# Mutations at the interface of a minibinder and a bacterial phosphoribosyl transferase domain

The starting design was a 64-residue minibinder that had no reliably modelled position on its target, a putative phosphoribosyl transferase domain from bacteria. All structures were computer-generated, and effects on binding were predicted from them rather than measured.

Target sequence: MFRDRFEAGRQLAERLRDLTGTPAIVLALPRGGVLVGYEIARSLHIPLDVILTRKIGAPFNPEYAIGVVAENGFVSVNEEEIRLGIATREYIERIVPKLMAELERRRQLYRGGRPLPDLTGKTAILVDDGVATGFTMLGAIAAVREQHPEHIVVALPVAPPSTVERLRREVDRVEVLIAPEPLDGVGAWYEDFHQATDEEVLELLERARADRAEPNGSSAKGEK

Starting binder sequence: MKLSEEAKKELEEALKELEEAYKKGEPLMYFLKNGGFVVYFDPKKASLEESKRKLESFIEIYAR

Backbone model:
């Protein structure tokens, strides 16, 4: 049980201490993942940025996720939903451009329109505040793979065991602090799970950027 | 990851579809034959060369 996402991020940072000061970057899924990711990036002295995905809702129920779109145009759809006729190709062809437009708006808002960076020679640390099915994390993994990282690490405060095992098959390393069954929602594992706002996300991103730019004697500069 | 003969053939076919879409100025939604993975290309938002690299990477990673 975590007090808040910042505490969860600090605990994850302890698990990831070996990556301190290495060529790594935290890529957090907004909004809530940025609160966790900020603490990881700050503690490890590495950059923080976002990674953008959108769930694809079923035609009969937008709340029922059948797949994911990532900002790089990658789309994943559950094979079973396609086989059963729930997610037709016509539907996917219609909805994906709309979701891509929404992702472009968020890219402008959070990343100033910049694309995902080239990750050659780097470790990408993908972070959210928790996952249930893992659709959005799988989309993030796919997007990051296109940037040719040396390693992909997934760091999550909470995820159910079945999702953890699925993620371990997709990336080089998975760190999960709590793997409950049943999950009962990500927020159940936090005392404070306030709805993160765009303003809060933007503030944390700017703070992370400023922390790395400032010459100060505390941690980042004195050891060289 | 090495490409199988099936993946190499799929890449050749996918590249032809991509080039056709770019000639027409129309988006392409490419569905991977052996999985639930899809990639989207918009000729108005990326060059043909950029999209070719993305498609090659996509096939290399996901066409197992």
């Amino acid at each position: 049980m975590f007090r808040d996402r910042f505490e969860a991020g600090r605990q994850l940072a302890e698990r990831l201490r070996d990556l301190t000061g290495t060529p790594a970057i935290v890529l957090a899924l907004p909004r809530g993942g940025v609160l966790v990711g900020y603490e990881i990036a700050r503690s490890l002295h590495i950059p923080l940025d976002v990674i953008l995905t959108r769930k694809i809702g079923a035609p009969f129920n937008p709340e029922y996720a059948i797949g994911v779109v990532a900002e790089n145009g990658f789309v994943s759809v559950n094979e079973e939903e396609i086989r059963l006729g729930i997610a037709t190709r016509e539907y996917i062809e219609r909805i994906v451009p709309k979701l891509m437009a929404e992702l472009e708006r968020r890219r402008q808002l959070y990343r100033g329109g910049r694309p995902l960076p080239d990750l050659t020679g780097k470790t990408a640390i993908l972070v959210d505040d928790g996952v249930a099915t893992g659709f959005t994390m799988l989309g993030a993994i796919a997007a990051v793979r296109e940037q040719h990282p040396e390693h992909i690490v997934v760091a999550l405060p909470v995820a159910p065991p079945s999702t953890v095992e699925r993620l371990r098959r997709e990336v080089d390393r998975v760190e999960v602090l709590i793997a409950p069954e049943p999950l009962d929602g990500v927020g159940a594992w936090y005392e404070d799970f306030h709805q993160a706002t765009d303003e809060e996300v933007l503030e944390l991103l700017e703070r992370a950027r400023a922390d790395r730019a400032e010459p100060n004697g505390s941690s980042a500069k004195g050891e060289k | 990851m090495k490409l199988s003969e099936e993946a190499k053939k799929e890449l050749e076919e996918a590249l032809k579809e991509l080039e056709e879409a770019y000639k027409k100025g129309e988006p392409l939604m490419y569905f991977l034959k052996n999985g639930g993975f899809v990639v989207y290309f918009d000729p108005k938002k990326a060059s043909l060369e950029e999209s070719k690299r993305k498609l090659e990477s996509f096939i290399e990673i996901y066409a197992r």

Each mutant was made from, and compared with, the baseline, meaning the best design up to that point. All mutations were in the binder.

## The second helix and the two strands

K54R replaced a lysine in the binder's second helix with arginine. With the starting design's placement uncertain, the lysine had no assignable contacts. The mutant ranked higher and became the baseline. R54 formed a salt bridge with target E146 and a hydrogen bond to the backbone of target N72, in a loop. A long, positive side chain appeared to suit this site, although that description also fits lysine and does not by itself explain the gain.

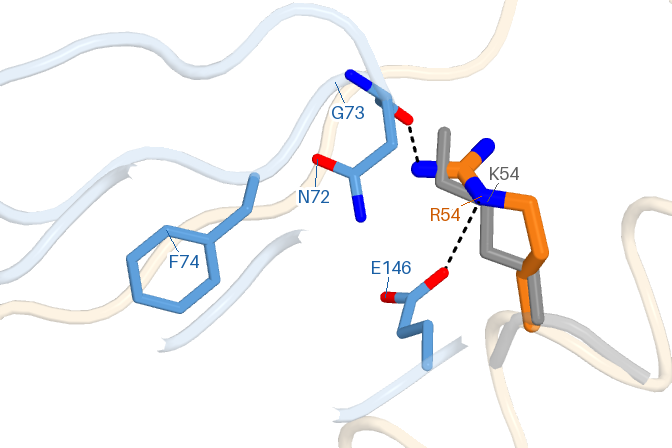
K54R is shown with target N72, G73, F74 and E146, with the old side chain in gray, the new one in orange and target residues in blue. Here and below, any dashes link polar atoms that lie close in one sampled model; the text counts only contacts that most of the models share.

In the binder's first strand, F31P put proline in place of a phenylalanine that lay against R89, I92 and E93 of a target helix. This mutant ranked far lower and was set aside. It could no longer be placed on the target with confidence. Proline removed both the aromatic ring and the backbone amide hydrogen, so it probably gave up the helix contacts and disturbed the strand as well.

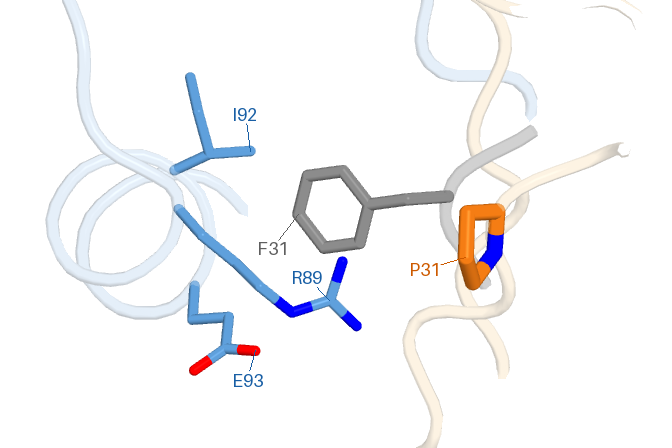
F31P is shown beside target R89, I92 and E93.

V38A shortened a side chain in the second strand, where valine touched target V75 and shared a backbone hydrogen bond with it. The result ranked far higher, and the mutation was carried forward. A38 kept both interactions, while elsewhere binder M29 lost contact with target P97 and binder G36 lost a backbone hydrogen bond to target E79. These changes did not account for so large a gain. One possibility is that a smaller side chain let the binder's strand settle more comfortably against the target's.

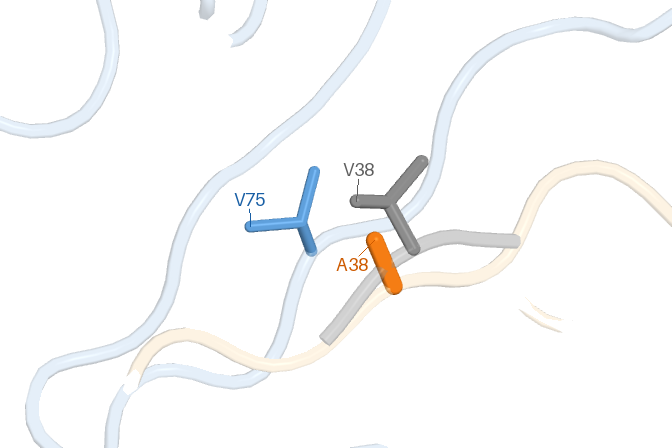
V38A is shown next to target V75.

Back in the second helix, F58Y added a hydroxyl to a ring that rested on target F74. It ranked lower, so phenylalanine stayed. Y58 kept the F74 contact, reached target E146 and formed a hydrogen bond with target N72. The new bond may not have repaid the cost of taking a polar hydroxyl out of water.

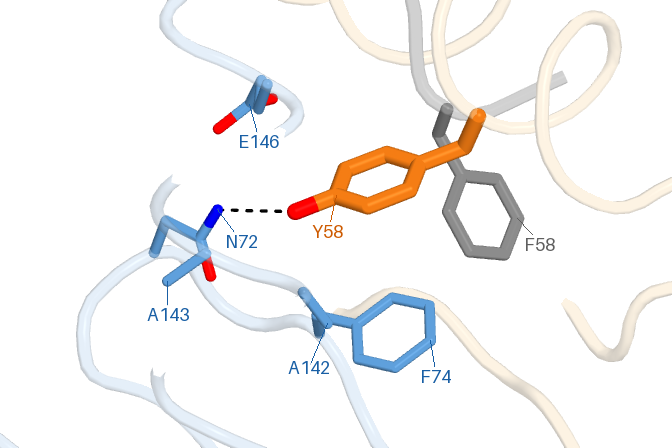
F58Y is shown among target N72, F74, A142, A143 and E146.

## Side chains facing the target's helices

M29S exchanged a first-strand methionine, in contact with target E93 and V96, for a small polar residue. The ranking was essentially unchanged, and the baseline kept methionine. S29 only grazed target R89, E93 and V96. Since losing most of the packing cost so little, the flexible methionine had probably offered little net benefit.

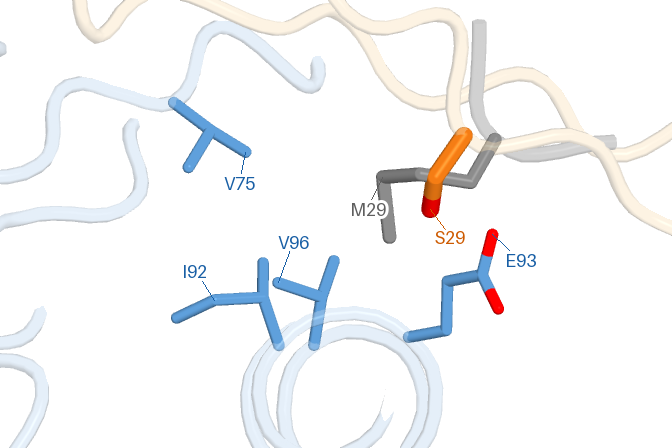
M29S is shown with target V75, I92, E93 and V96.

S57R placed arginine at a second-helix position where serine had only brushed target H148. The mutant ranked about level with the baseline and was not retained. R57 lay against target E146 and H148 and donated a hydrogen bond to the backbone of target R145, while binder G36 regained its backbone bond to target E79. The cost of immobilizing a long surface side chain may have cancelled the value of these additions.

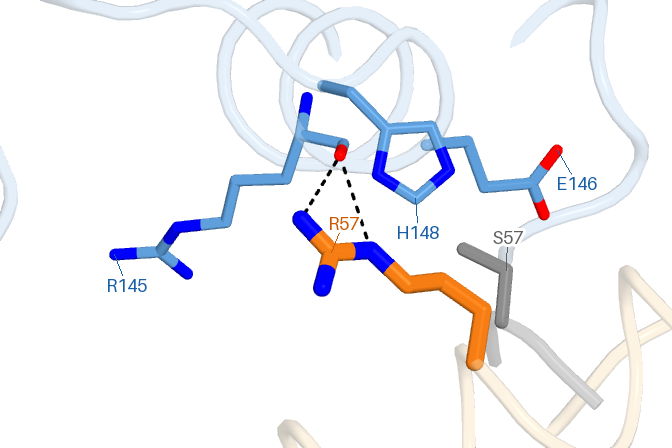
S57R is shown near target R145, E146 and H148.

M29R introduced a positive charge where methionine met target E93 and V96. The design ranked far lower, and methionine again remained. The mutant had no dependable binding pose, so its contacts could not be read. Although nearby E93 offered an opposite charge, the site also included the nonpolar V96, and a bulky charged group was probably hard to accommodate against it.

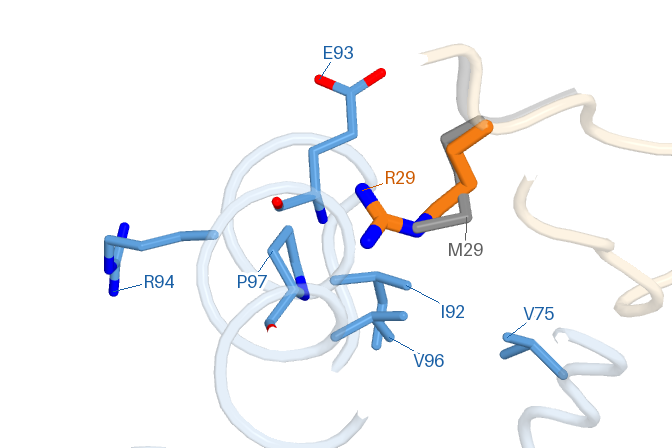
M29R is shown with the mutant laid onto the earlier design's pose, near target V75, I92, E93, R94, V96 and P97.

## The strand pairing and its flanking side chains

A38H put an imidazole ring on the second strand, where alanine touched target V75 and bonded to its backbone. The mutant ranked below the baseline and was dropped. H38 preserved both interactions, and binder M29 gained a contact with V75, so no lost contact explained the decline. With both valine and histidine ranking lower than alanine, limited room at this position was a plausible reason.

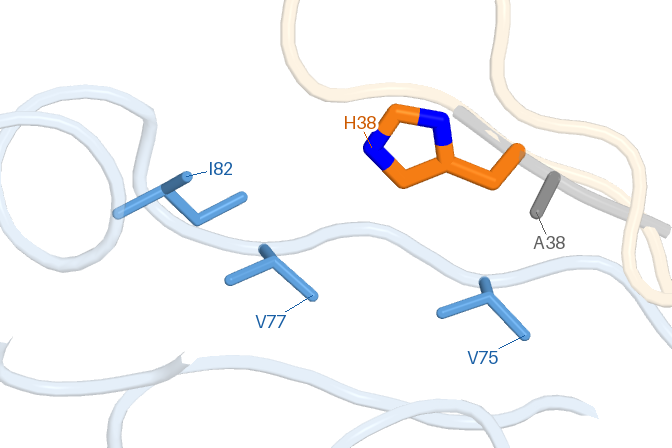
A38H is shown with target V75, V77 and I82.

Further along that strand, Y40M replaced a tyrosine that shared a backbone hydrogen bond with target G73 and lay against G73, V96, P97 and M100. No clear change in rank followed, and tyrosine was kept. M40 held the backbone bond and the contacts with G73 and P97, but not those with V96 and M100. This suggested that the strand pairing mattered more here than the full reach of the ring.

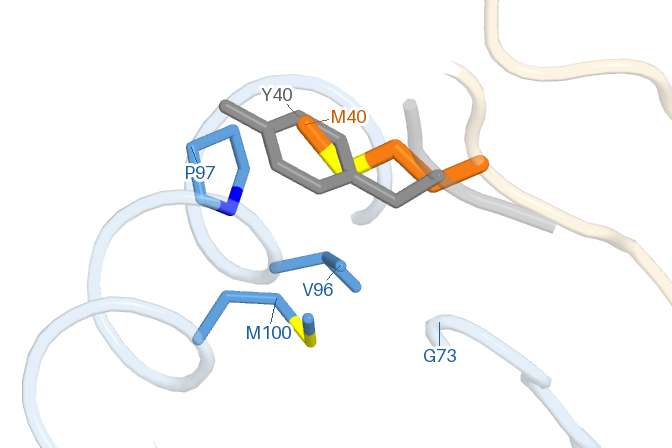
Y40M is shown against target G73, V96, P97 and M100.

M29I substituted a branched hydrophobic residue for the methionine contacting target E93 and V96. This mutant ranked higher and was adopted as the baseline. I29 touched the same residues, so the identity of its partners did not explain the improvement. Isoleucine is less flexible than methionine and favors strand conformations, and it may have supplied the packing at a lower cost in lost motion. That reading also fitted the neutral result for serine and the poor one for arginine.

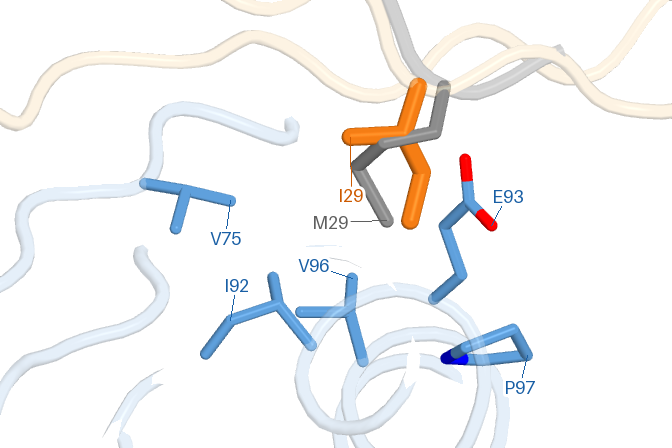
M29I is shown beside target V75, I92, E93, V96 and P97.

In the second strand, F37N swapped a ring lying across target F74 and S76 for a small amide. Mutant and baseline ranked about equally, and phenylalanine stayed in place. N37 still touched F74 and now formed a hydrogen bond with S76. Because this patch of the target offered both an aromatic ring and a hydroxyl, the polar interaction may have made up for the reduced packing.

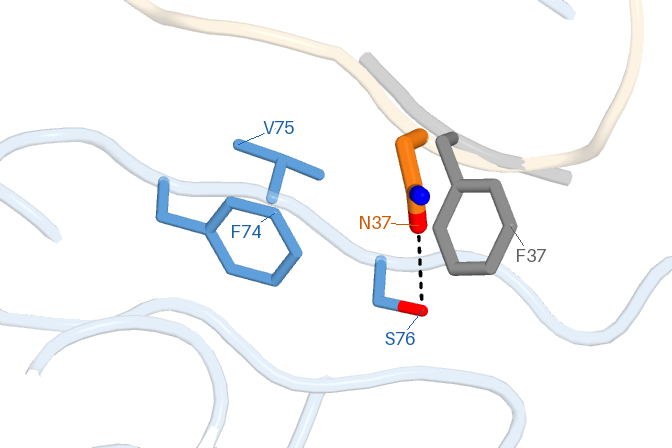
F37N is shown with target F74, V75 and S76.

## Helix and loop contacts around the paired strands

R54K restored the original lysine in the second helix, where arginine had linked the backbone of target N72 with the side chain of target E146. The ranking barely moved, and arginine was retained. K54 made the equivalent hydrogen bond and salt bridge and also lay against E146. Either positive residue therefore seemed adequate in a binder carrying A38 and I29. Arginine's earlier advantage may have depended on the poorly settled interface of the starting design.

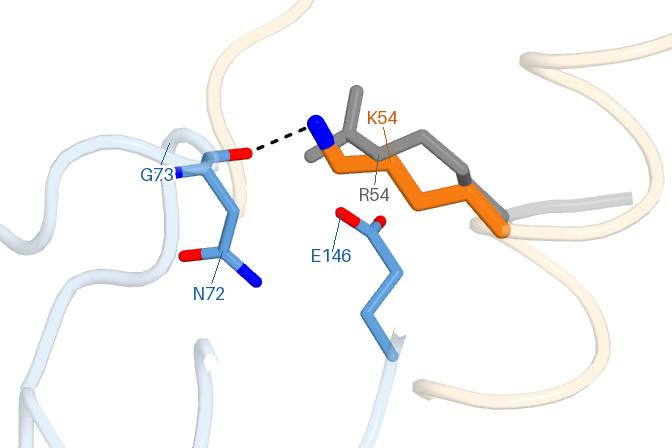
R54K is shown near target N72, G73 and E146.

Y40W enlarged the second-strand ring that contacted target G73, V96, P97 and M100. It ranked neither clearly higher nor lower, leaving the baseline as it was. W40 kept the backbone hydrogen bond to G73 and touched G73, V96 and M100, but not P97. Together with the methionine result, this pointed to a tolerant site that accepted large, mostly nonpolar side chains of different shapes.

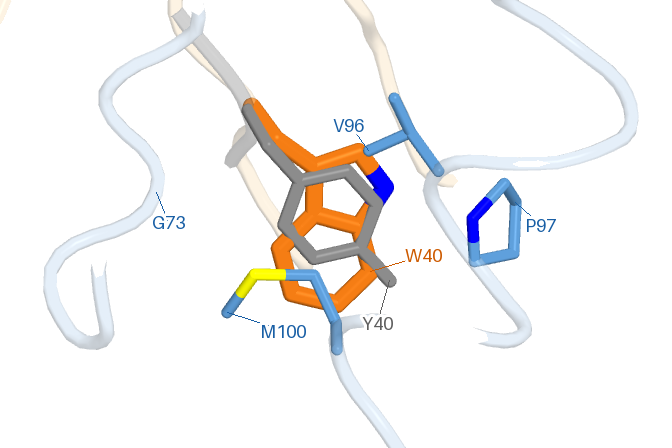
Y40W is shown among target G73, V96, P97 and M100.

F31I placed an aliphatic side chain on the first strand, where phenylalanine spanned target R89, I92 and E93. The mutant ranked lower and was not kept. I31 reached only R89. Since isoleucine is hydrophobic and well suited to strands, the loss probably reflected the missing length and flat surface of the ring. Proline's larger penalty was consistent with an added cost to the backbone.

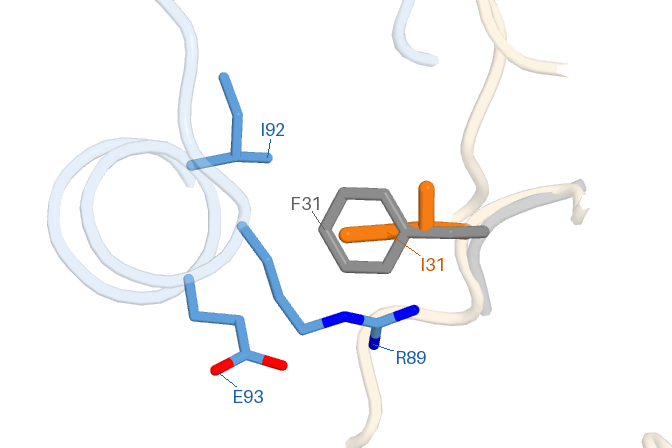
F31I is shown against target R89, I92 and E93.

G36K added a side chain to the loop just before the second strand, where glycine shared a backbone hydrogen bond with target V77. The design ranked lower, and glycine was preserved. K36 kept that bond, rested against target E79 and formed a salt bridge with it, so the contacts alone did not explain the drop. Glycine can adopt backbone angles that strain other residues, and the loop may have needed that freedom more than an added charge pair.

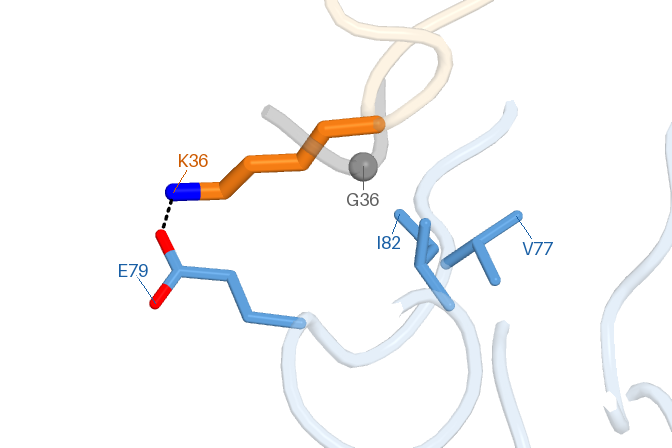
G36K is shown with target V77, E79 and I82.

## The interface as a whole

The best design of the series was M29I/V38A/K54R. It ranked far higher than the starting design, and its interface was predicted with confidence.

Final binder sequence: MKLSEEAKKELEEALKELEEAYKKGEPLIYFLKNGGFAVYFDPKKASLEESKRRLESFIEIYAR

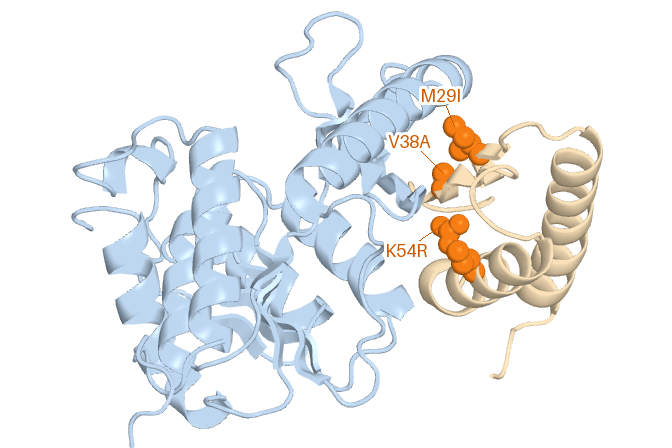
The whole final complex is shown with the target in pale blue, the binder in pale orange and the side chains that differ from the start as orange spheres.

The predictions favored a binder that paired with the target's strand, through backbone hydrogen bonds from binder G36, A38 and Y40 to target V77, V75 and G73, respectively. Along this stretch of the binder, they preferred glycine at 36 and a small side chain at 38. Position 40 accepted tyrosine, methionine or tryptophan, and position 37 took either phenylalanine or asparagine.

Against the target helix bearing R89 to V96, the models favored a branched hydrophobic residue at binder position 29 and an aromatic ring at 31. In the binder's second helix, they favored phenylalanine at 58 against target F74, while arginine or lysine at 54 could bridge target N72 and E146. Binder Y62 also touched target F74 and formed a hydrogen bond with target R145, but it was never varied.

The predictions argued against arginine at binder position 29, proline or isoleucine at 31, lysine at 36, valine or histidine at 38, and a ring hydroxyl at 58. Extra polar contacts at 36, 57 and 58 brought no gain in predicted binding, which appeared to depend more on side chains that fitted the available space and suited the binder's own backbone.